# Side-chain preferences at an antibody interface with a DUF3244 protein

## The starting interface

The starting design is an antibody Fv modelled against a DUF3244 domain-containing protein from Flavobacteriaceae. Its heavy-chain loops lie across the target's strands, while its light chain meets a strand and the adjoining loop. All structures and binding effects described here are computed, and none has been measured. Numbering is sequential along each chain.

Target sequence: MKFIVLLISLVTLLSCSRATEIIIDQALPGFKTLDIGIKNNTNTKFLRTEIVTSNGNLVFQQIEPNSYSNFYEISAIYSEVEITVQTANGYYSFLPSSYGEDTKVTQGNYYFEVSIEIPGNNLVVTRKSF

Starting design: VH: EVQLVESGAEVKKPGSSVKVSCKASGGNVNFIKISWVRQAPGQGLEWMGRIFLPTDAARYAQKFQGRVTITADESTSTAYMELSSLRSEDTAVYYCARRDFLTDIFGLQYWGQGTTVTVSS VL: QSALTQPASVSGSLGQSVTISCTGTSSDFGDLEDVSWYQQHPGKAPNLMIYDTNRASGVSNRFSGSKSGNTASLTISGLQAEDEADYYCSSNAAGYGIVFGGGTKLTVL

A model of the two together, with the target as the first chain:
């Protein structure tokens, strides 16, 4: 447990505002987080979504149509990851074409936008940033 | 009872191909991922790839990309691993291993008995 | 693959405890997450013992897993003769899929 945990606790005590976020950035030069989530870009509910990262598997809660999932803080993510989705209509997969080290990010706010390719069991996946 | 039953031992010549089958039974076989793991004599375990049966999505280890093909027949709950352009270094026991997708157990939960493949001239 | 490093062998006497380490390189891994441990007796398939820090179904509470940073550990307490086997760790490696450690031969004295 590092200095980061202390600052997170301090942030919750001070306030929930942009000023607090700016103070943290200024107090910890070089402190940066990477957050990753899923955007369900379909009209179908995702019952279970699993992605495979270099840090292990991440499972997302149910994701409503046209909605974002919860987000995870992780250390790194490639532009493509293996994704498996369960819906009421069946199962869908996305397989990365490559794992280029030049595509890997370690900070920022990202999501994978996920659509279903018709026909078949394939997903269309694009990593996007806010 | 969960079982993975692999096909019988094979003796092959260099340059040929081998195809090993793995039939899954027990539990809910409709949501399984099958990995293939090999072990050369006196050596460690080496992951070759994985397939998700409902989608036929197969992922391969970089070392085997281009030589290995993993397929499945969902109707019989059977996965197949084909390794081409065989060399003497491919002499090994080939295991299939199962993970059920709808659990949070990410390790390889169940293993086949192994298929011995011998490549000799 | 040398991305996960295990000692080649460890030994302990009946009733003692031993610990087997599994260390990832920092360039291929951050903190090790989702490490699994397998036991393999001669001529048998591997058997899942630990996933992350949880015991697999039916595994004795003499086996425990822990992790810190880029190192995971398997501890076997109250050593018994049947614990003599090879032990492998596994984890993801930089998007290349599953990587196994080189294996550790446990000898029970």
């Amino acid at each position: 447990m590092k200095f980061i945990v202390l600052l997170i606790s301090l942030v919750t005590l001070l306030s929930c505002s942009r000023a607090t976020e700016i103070i943290i950035d200024q107090a910890l030069p070089g402190f940066k987080t990477l957050d990753i989530g899923i955007k369900n870009n379909t009209n179908t509910k995702f019952l279970r979504t699993e992605i495979v990262t270099s840090n292990g598997n991440l499972v997302f809660q149910q994701i409503e149509p046209n909605s974002y999932s919860n987000f995870y803080e992780i250390s790194a993510i490639y532009s493509e990851v293996e994704i498996t989705v369960q819906t009421a209509n069946g199962y869908y997969s996305f397989l990365p074409s490559s794992y280029g080290e030049d595509t890997k990010v370690t900070q920022g706010n990202y999501y994978f936008e996920v659509s279903i390719e018709i026909p078949g069991n394939n997903l269309v996946v694009t990593r996007k940033s806010f | 009872e969960v079982q993975l039953v692999e096909s019988g031992a094979e003796v092959k010549k260099p340059g040929s191909s081998v195809k090993v089958s793995c039939k899954a039974s027990g539990g809910n076989v409709n949501f399984i991922k099958i990995s293939w793991v090999r072990q050369a004599p006196g050596q460690g375990l080496e992951w070759m790839g994985r397939i998700f049966l409902p989608t036929d999505a197969a992922r391969y280890a970089q070392k085997f990309q281009g030589r290995v093909t993993i397929t499945a027949d969902e109707s019989t709950s059977t996965a197949y691993m084909e390794l081409s352009s065989l060399r003497s270094e491919d002499t090994a026991v080939y295991y299939c291993a199962r993970r059920d997708f709808l659990t949070d157990i990410f390790g390889l939960q169940y293993w086949g008995q192994g298929t011995t493949v011998t490549v000799s001239s | 693959q040398s991305a996960l490093t295990q000692p080649a062998s460890v030994s302990g006497s009946l009733g003692q405890s031993v610990t087997i380490s599994c260390t990832g390189t920092s360039s291929d891994f951050g903190d090790l997450e989702d490490v699994s441990w397998y036991q393999q007796h001669p001529g048998k398939a591997p058997n899942l013992m630990i996933y992350d820090t949880n015991r697999a179904s039916g595994v004795s509470n003499r086996f425990s897993g822990s992790k810190s940073g880029n190192t995971a550990s398997l501890t076997i307490s109250g050593l018994q003769a049947e614990d003599e086997a090879d032990y492998y760790c596994s984890s993801n490696a930089a998007g290349y899929g599953i990587v196994f450690g080189g294996g550790t031969k446990l000898t029970v004295l």

Heavy-chain Phe31, Phe52, Pro54, Thr55 and Phe101 gather around target Tyr91. Nearby, heavy-chain Lys33, Arg50, Arg59 and Arg99 form salt bridges with an acidic patch made of target Glu50 and Glu82, and heavy-chain Asp104 pairs with target Arg48. The light chain rests against target Val52, Asn55 and Gly56.

Each candidate is made from, and compared with, the best design so far, called the reference.

## The heavy-chain loops over the target's strands

With heavy-chain Phe52 to Leu, the predicted affinity for the target falls sharply. In the reference, this CDR-H2 ring lies against target Thr84 and Tyr91. Leucine remains hydrophobic but lacks the broad, flat face that probably suits this surface. The candidate cannot be placed reliably on the target, so its contacts are unknown, and the edit is dropped.

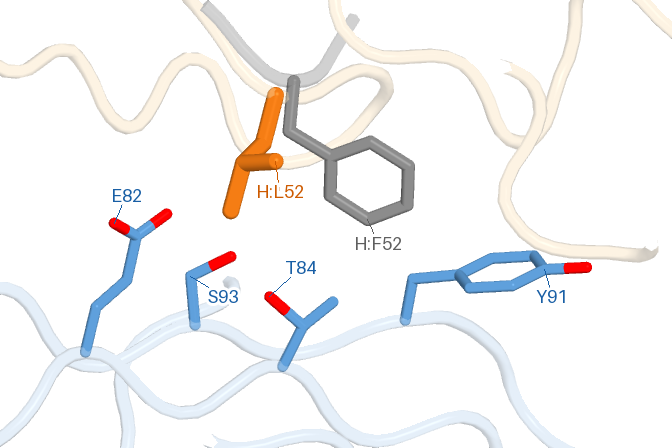
Heavy-chain Phe52 to Leu, overlaid on the reference pose, with the old side chain in gray, the new one in orange and target Glu82, Thr84, Tyr91 and Ser93 in blue. Only one of the repeated predictions is pictured each time, with dashes for its possible hydrogen bonds; the description keeps to bonds found in a majority of the models.

If heavy-chain Arg59 to His and Thr103 to Arg are made together, binding is predicted to be much poorer. Arg59, in CDR-H2, forms a salt bridge with target Glu82 and both packs against and hydrogen-bonds to target Tyr99. Thr103, in CDR-H3, has a backbone hydrogen bond to target Arg48. Histidine may lack the necessary reach and charge, and the new arginine may repel target Arg48. No dependable pose emerges, and the two effects cannot be separated.

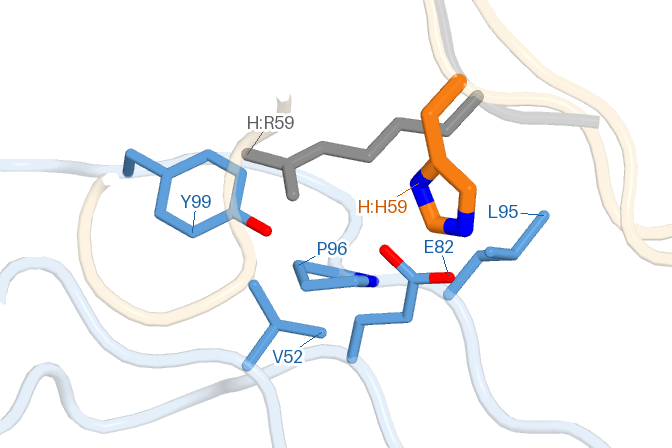
Heavy-chain Arg59 to His, overlaid on the reference pose near target Glu82, Leu95 and Tyr99.

Modelled binding after heavy-chain Lys33 to Ser is far weaker. The CDR-H1 lysine pairs with target Glu50 and Glu82 and hydrogen-bonds to target Thr84. Serine is probably too short to reach this surface and may leave a gap, although the candidate's placement is too uncertain to show it.

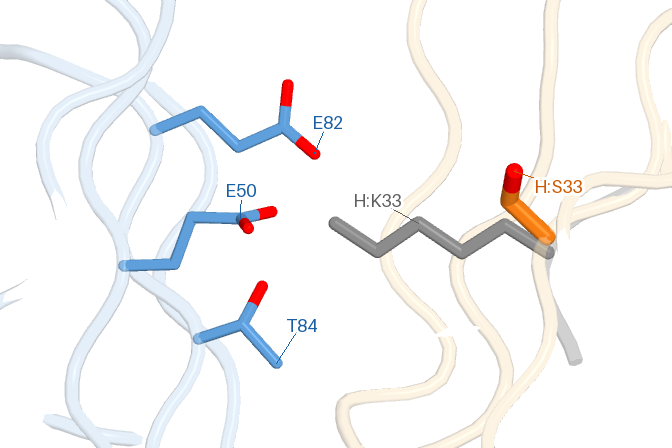
Heavy-chain Lys33 to Ser, overlaid on the reference pose near target Glu50, Glu82 and Thr84.

The candidate combining heavy-chain Ala57 to Ile and Phe101 to Gln shows a large loss in computed affinity. Ala57, in CDR-H2, sits against target Leu95. Phe101, in CDR-H3, spans target Arg48, Glu50, Thr84 and Tyr91 and has a backbone hydrogen bond to that arginine. Glutamine may cover this patch poorly, or isoleucine may crowd its neighbor. The resulting complex is ill defined, and neither edit can be singled out.

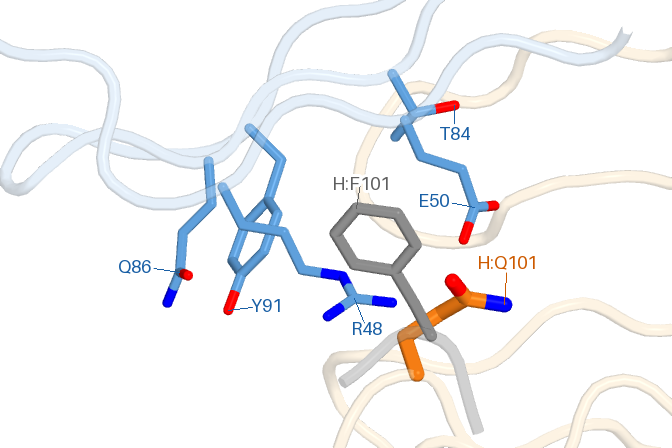
Heavy-chain Phe101 to Gln, overlaid on the reference pose near target Arg48, Glu50, Thr84 and Tyr91.

For this binder, heavy-chain Thr55 to Ser together with Ala58 to Met is predicted to hinder binding severely. In CDR-H2, Thr55 hydrogen-bonds to target Ser93 and nestles among target Tyr91, Tyr92, Ser93 and Asn121, whereas Ala58 only grazes target Leu95. Serine keeps the hydroxyl but loses a methyl group that may support the packing. Methionine's added bulk could also be responsible, and there is no trustworthy pose to settle the matter.

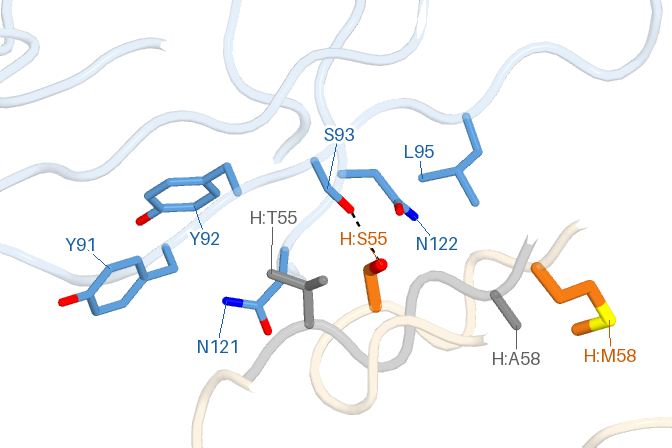
Heavy-chain Thr55 to Ser and Ala58 to Met, with target Tyr91, Tyr92, Ser93, Leu95 and Asn121.

With heavy-chain Phe52 to Asn and Thr55 to Ile, the expected affinity drops steeply. Asparagine removes the ring over target Thr84 and Tyr91, and isoleucine has no hydroxyl to offer target Ser93. The new contacts are unresolved. The result agrees with a preference for an aromatic ring at heavy-chain position 52, though either edit may contribute.

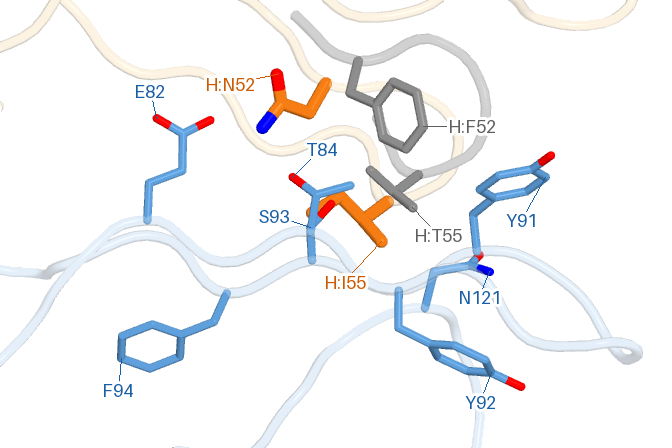
Heavy-chain Phe52 to Asn and Thr55 to Ile, overlaid on the reference pose near target Thr84, Tyr91 and Ser93.

## Heavy-chain contacts around target Val59, Tyr91 and Tyr99

If heavy-chain Phe106 to Val is made, binding is expected to be far poorer. This CDR-H3 phenylalanine covers target Asn57 and Val59, both strand residues. The valine candidate has no well-defined placement, but its outcome suggests that hydrophobicity without the ring's reach is insufficient.

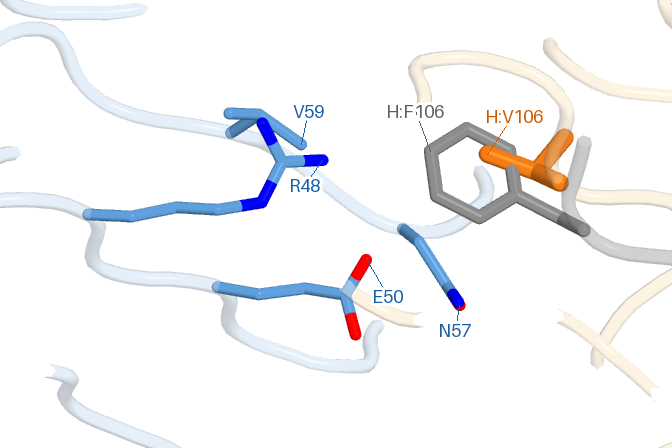
Heavy-chain Phe106 to Val, with target Arg48, Glu50, Asn57 and Val59.

Predicted binding after heavy-chain Phe106 to His is much weaker. Histidine retains a flat ring, but it is smaller and more polar, and plausibly a worse partner for target Val59. Its own contacts cannot be assigned with confidence.

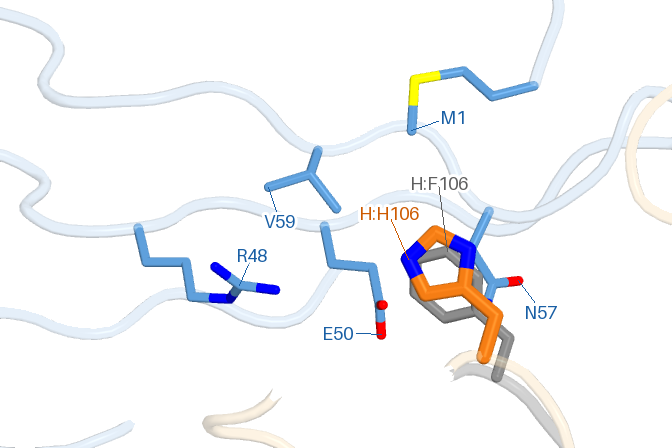
Heavy-chain Phe106 to His, with target Arg48, Glu50, Asn57 and Val59.

The heavy-chain Pro54 to Glu candidate shows a large loss in predicted affinity. Proline leans on target Tyr91 and restricts the CDR-H2 backbone. Glutamate may loosen the loop while placing a charge in a largely nonpolar cluster, although no reliable structure confirms this.

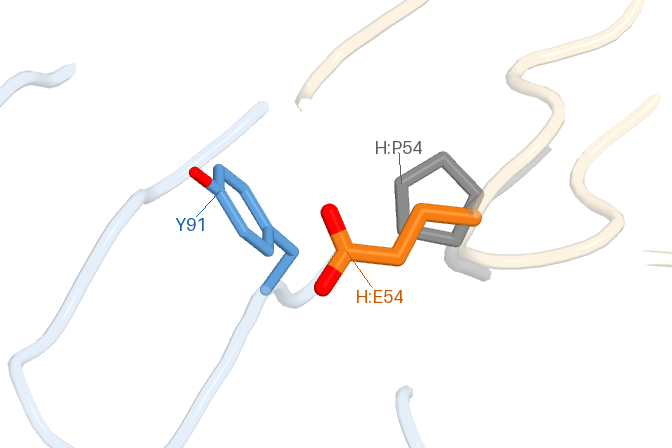
Heavy-chain Pro54 to Glu, overlaid on the reference pose beside target Tyr91.

For this binder, heavy-chain Arg59 to Lys with Leu102 to Gln greatly hinders modelled binding. Lysine preserves the charge but lacks the flat guanidinium group that probably helps arginine engage target Glu82 and Tyr99 at once. Leu102, in CDR-H3, only brushes target Arg48, Gln86 and Tyr91, yet its replacement may also matter. The candidate's pose is uncertain.

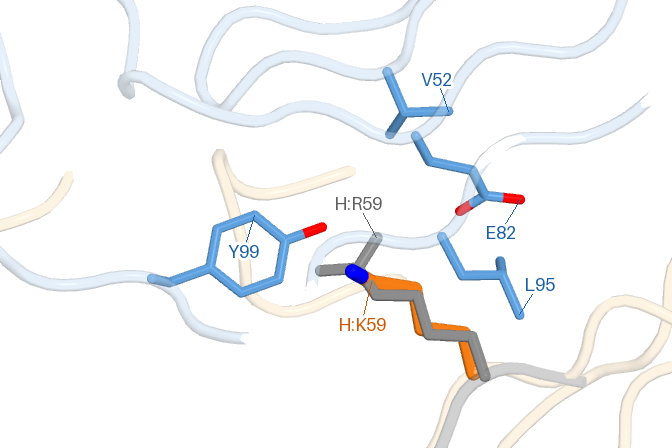
Heavy-chain Arg59 to Lys, overlaid on the reference pose near target Glu82, Leu95 and Tyr99.

With heavy-chain Phe106 to Thr, the computed affinity falls a long way. Threonine loses the packing against target Val59 and scarcely reaches target Asn57. Light-chain Asp31 gains backbone hydrogen bonds to target Asn55 and Ser75, which apparently do not compensate. Taken with valine and histidine, this points to a need for a large nonpolar ring. The starting design remains the reference.

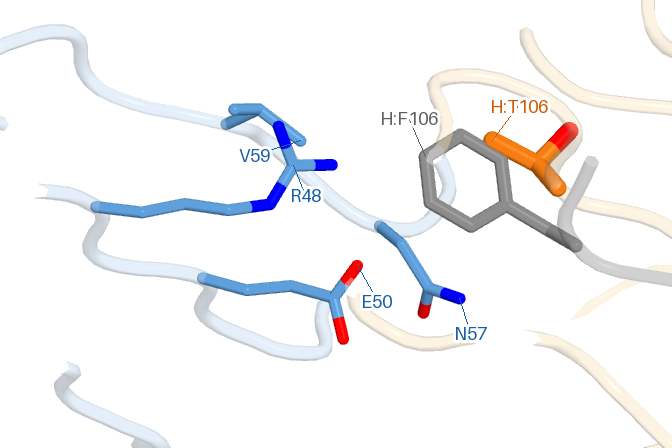
Heavy-chain Phe106 to Thr, with target Arg48, Glu50, Asn57 and Val59.

## The light-chain loops and CDR-H1

If light-chain Gly95 to Lys is made, binding is predicted to be better. The CDR-L3 glycine makes only glancing contact with target Tyr99. Lysine lies against target Tyr78 and Tyr99 and forms a salt bridge with target Glu101, in a helix. Its hydrocarbon stem and charged tip appear well matched to aromatic rings beside an acid. Elsewhere, heavy-chain Leu102 settles against target Gln86, and heavy-chain Lys33 loses its salt bridge with target Glu82. This candidate becomes the reference.

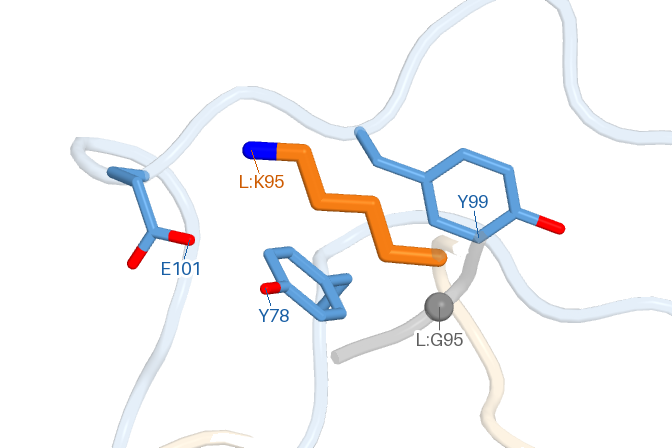
Light-chain Gly95 to Lys, with target Tyr78, Tyr99 and Glu101.

Modelled binding after light-chain Asp28 to Phe is about the same. In the reference, this CDR-L1 aspartate hydrogen-bonds to target Tyr78 and pairs with target Lys104, but also sits near the like charge of target Glu101. Phenylalanine makes no consistent contact with the target. Relief of that repulsion may offset the lost bonds, as may new packing of heavy-chain Phe106 against target Glu50 and light-chain Ala94 against target Tyr99. The edit is not retained.

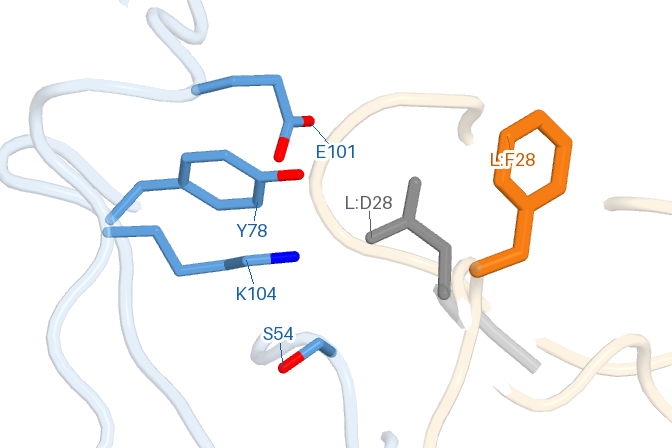
Light-chain Asp28 to Phe, with target Ser54, Tyr78, Glu101 and Lys104.

The candidate pairing heavy-chain Lys33 to Phe with light-chain Ala93 to Ser shows a gain in predicted affinity. In the current reference, the lysine offers just a hydrogen bond to target Thr84, and phenylalanine packs against that residue instead. Given the earlier serine result at this position, filling the space may matter more than charge. In CDR-L3, Ala93 skims target Val52 and Thr53, and its replacement skims only the valine. Light-chain Asp28 gains a backbone hydrogen bond to target Ser54, while light-chain Asp34 loses its hydrogen bond to the backbone of target Asn57. Neither edit can be credited alone, and both are carried forward.

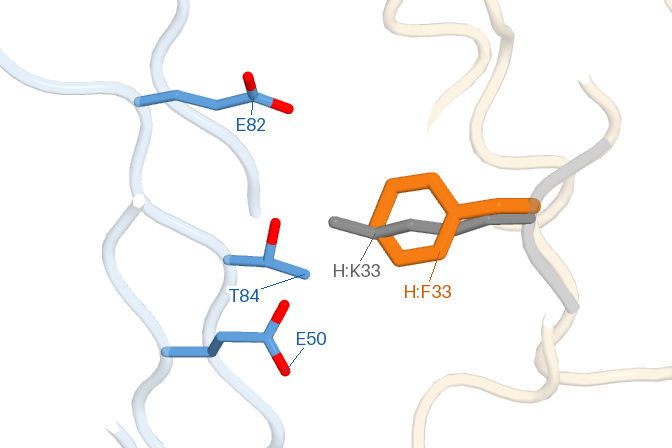
Heavy-chain Lys33 to Phe, with target Glu50, Glu82 and Thr84.

## The interface as a whole

The best design carries light-chain Gly95 to Lys, light-chain Ala93 to Ser and heavy-chain Lys33 to Phe. It is predicted to bind far better than the starting design, and its interface is modelled with confidence.

Final design: VH: EVQLVESGAEVKKPGSSVKVSCKASGGNVNFIFISWVRQAPGQGLEWMGRIFLPTDAARYAQKFQGRVTITADESTSTAYMELSSLRSEDTAVYYCARRDFLTDIFGLQYWGQGTTVTVSS VL: QSALTQPASVSGSLGQSVTISCTGTSSDFGDLEDVSWYQQHPGKAPNLMIYDTNRASGVSNRFSGSKSGNTASLTISGLQAEDEADYYCSSNSAKYGIVFGGGTKLTVL

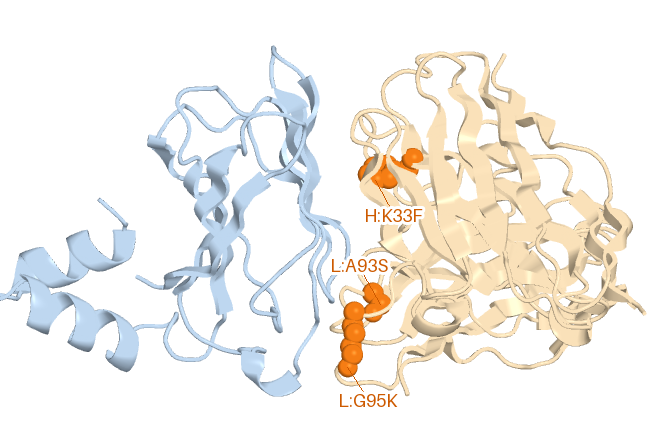
The final complex, with the target in pale blue, the binder in pale orange and the side chains that differ from the start as orange spheres.

The predictions favor broad nonpolar side chains over the target's strands: heavy-chain Phe52 and Phe101 on target Thr84 and Tyr91, and heavy-chain Phe106 on target Asn57 and Val59. Compact heavy-chain Pro54 and Thr55 complete the cluster around target Tyr91, and heavy-chain Arg59 links target Glu82 and Tyr99. The evidence for heavy-chain positions 55, 59 and 101 comes only from paired edits. The salt bridges from heavy-chain Arg50, Arg99 and Asp104 persist but are untested.

The predictions also favor a long, positive side chain at light-chain position 95, facing target Tyr99 and Glu101, and probably a bulky one at heavy-chain position 33, while light-chain position 28 appears tolerant. They argue against shrinking the central heavy-chain side chains, exchanging their rings for smaller or more polar groups, or putting an acid in place of the proline beside target Tyr91.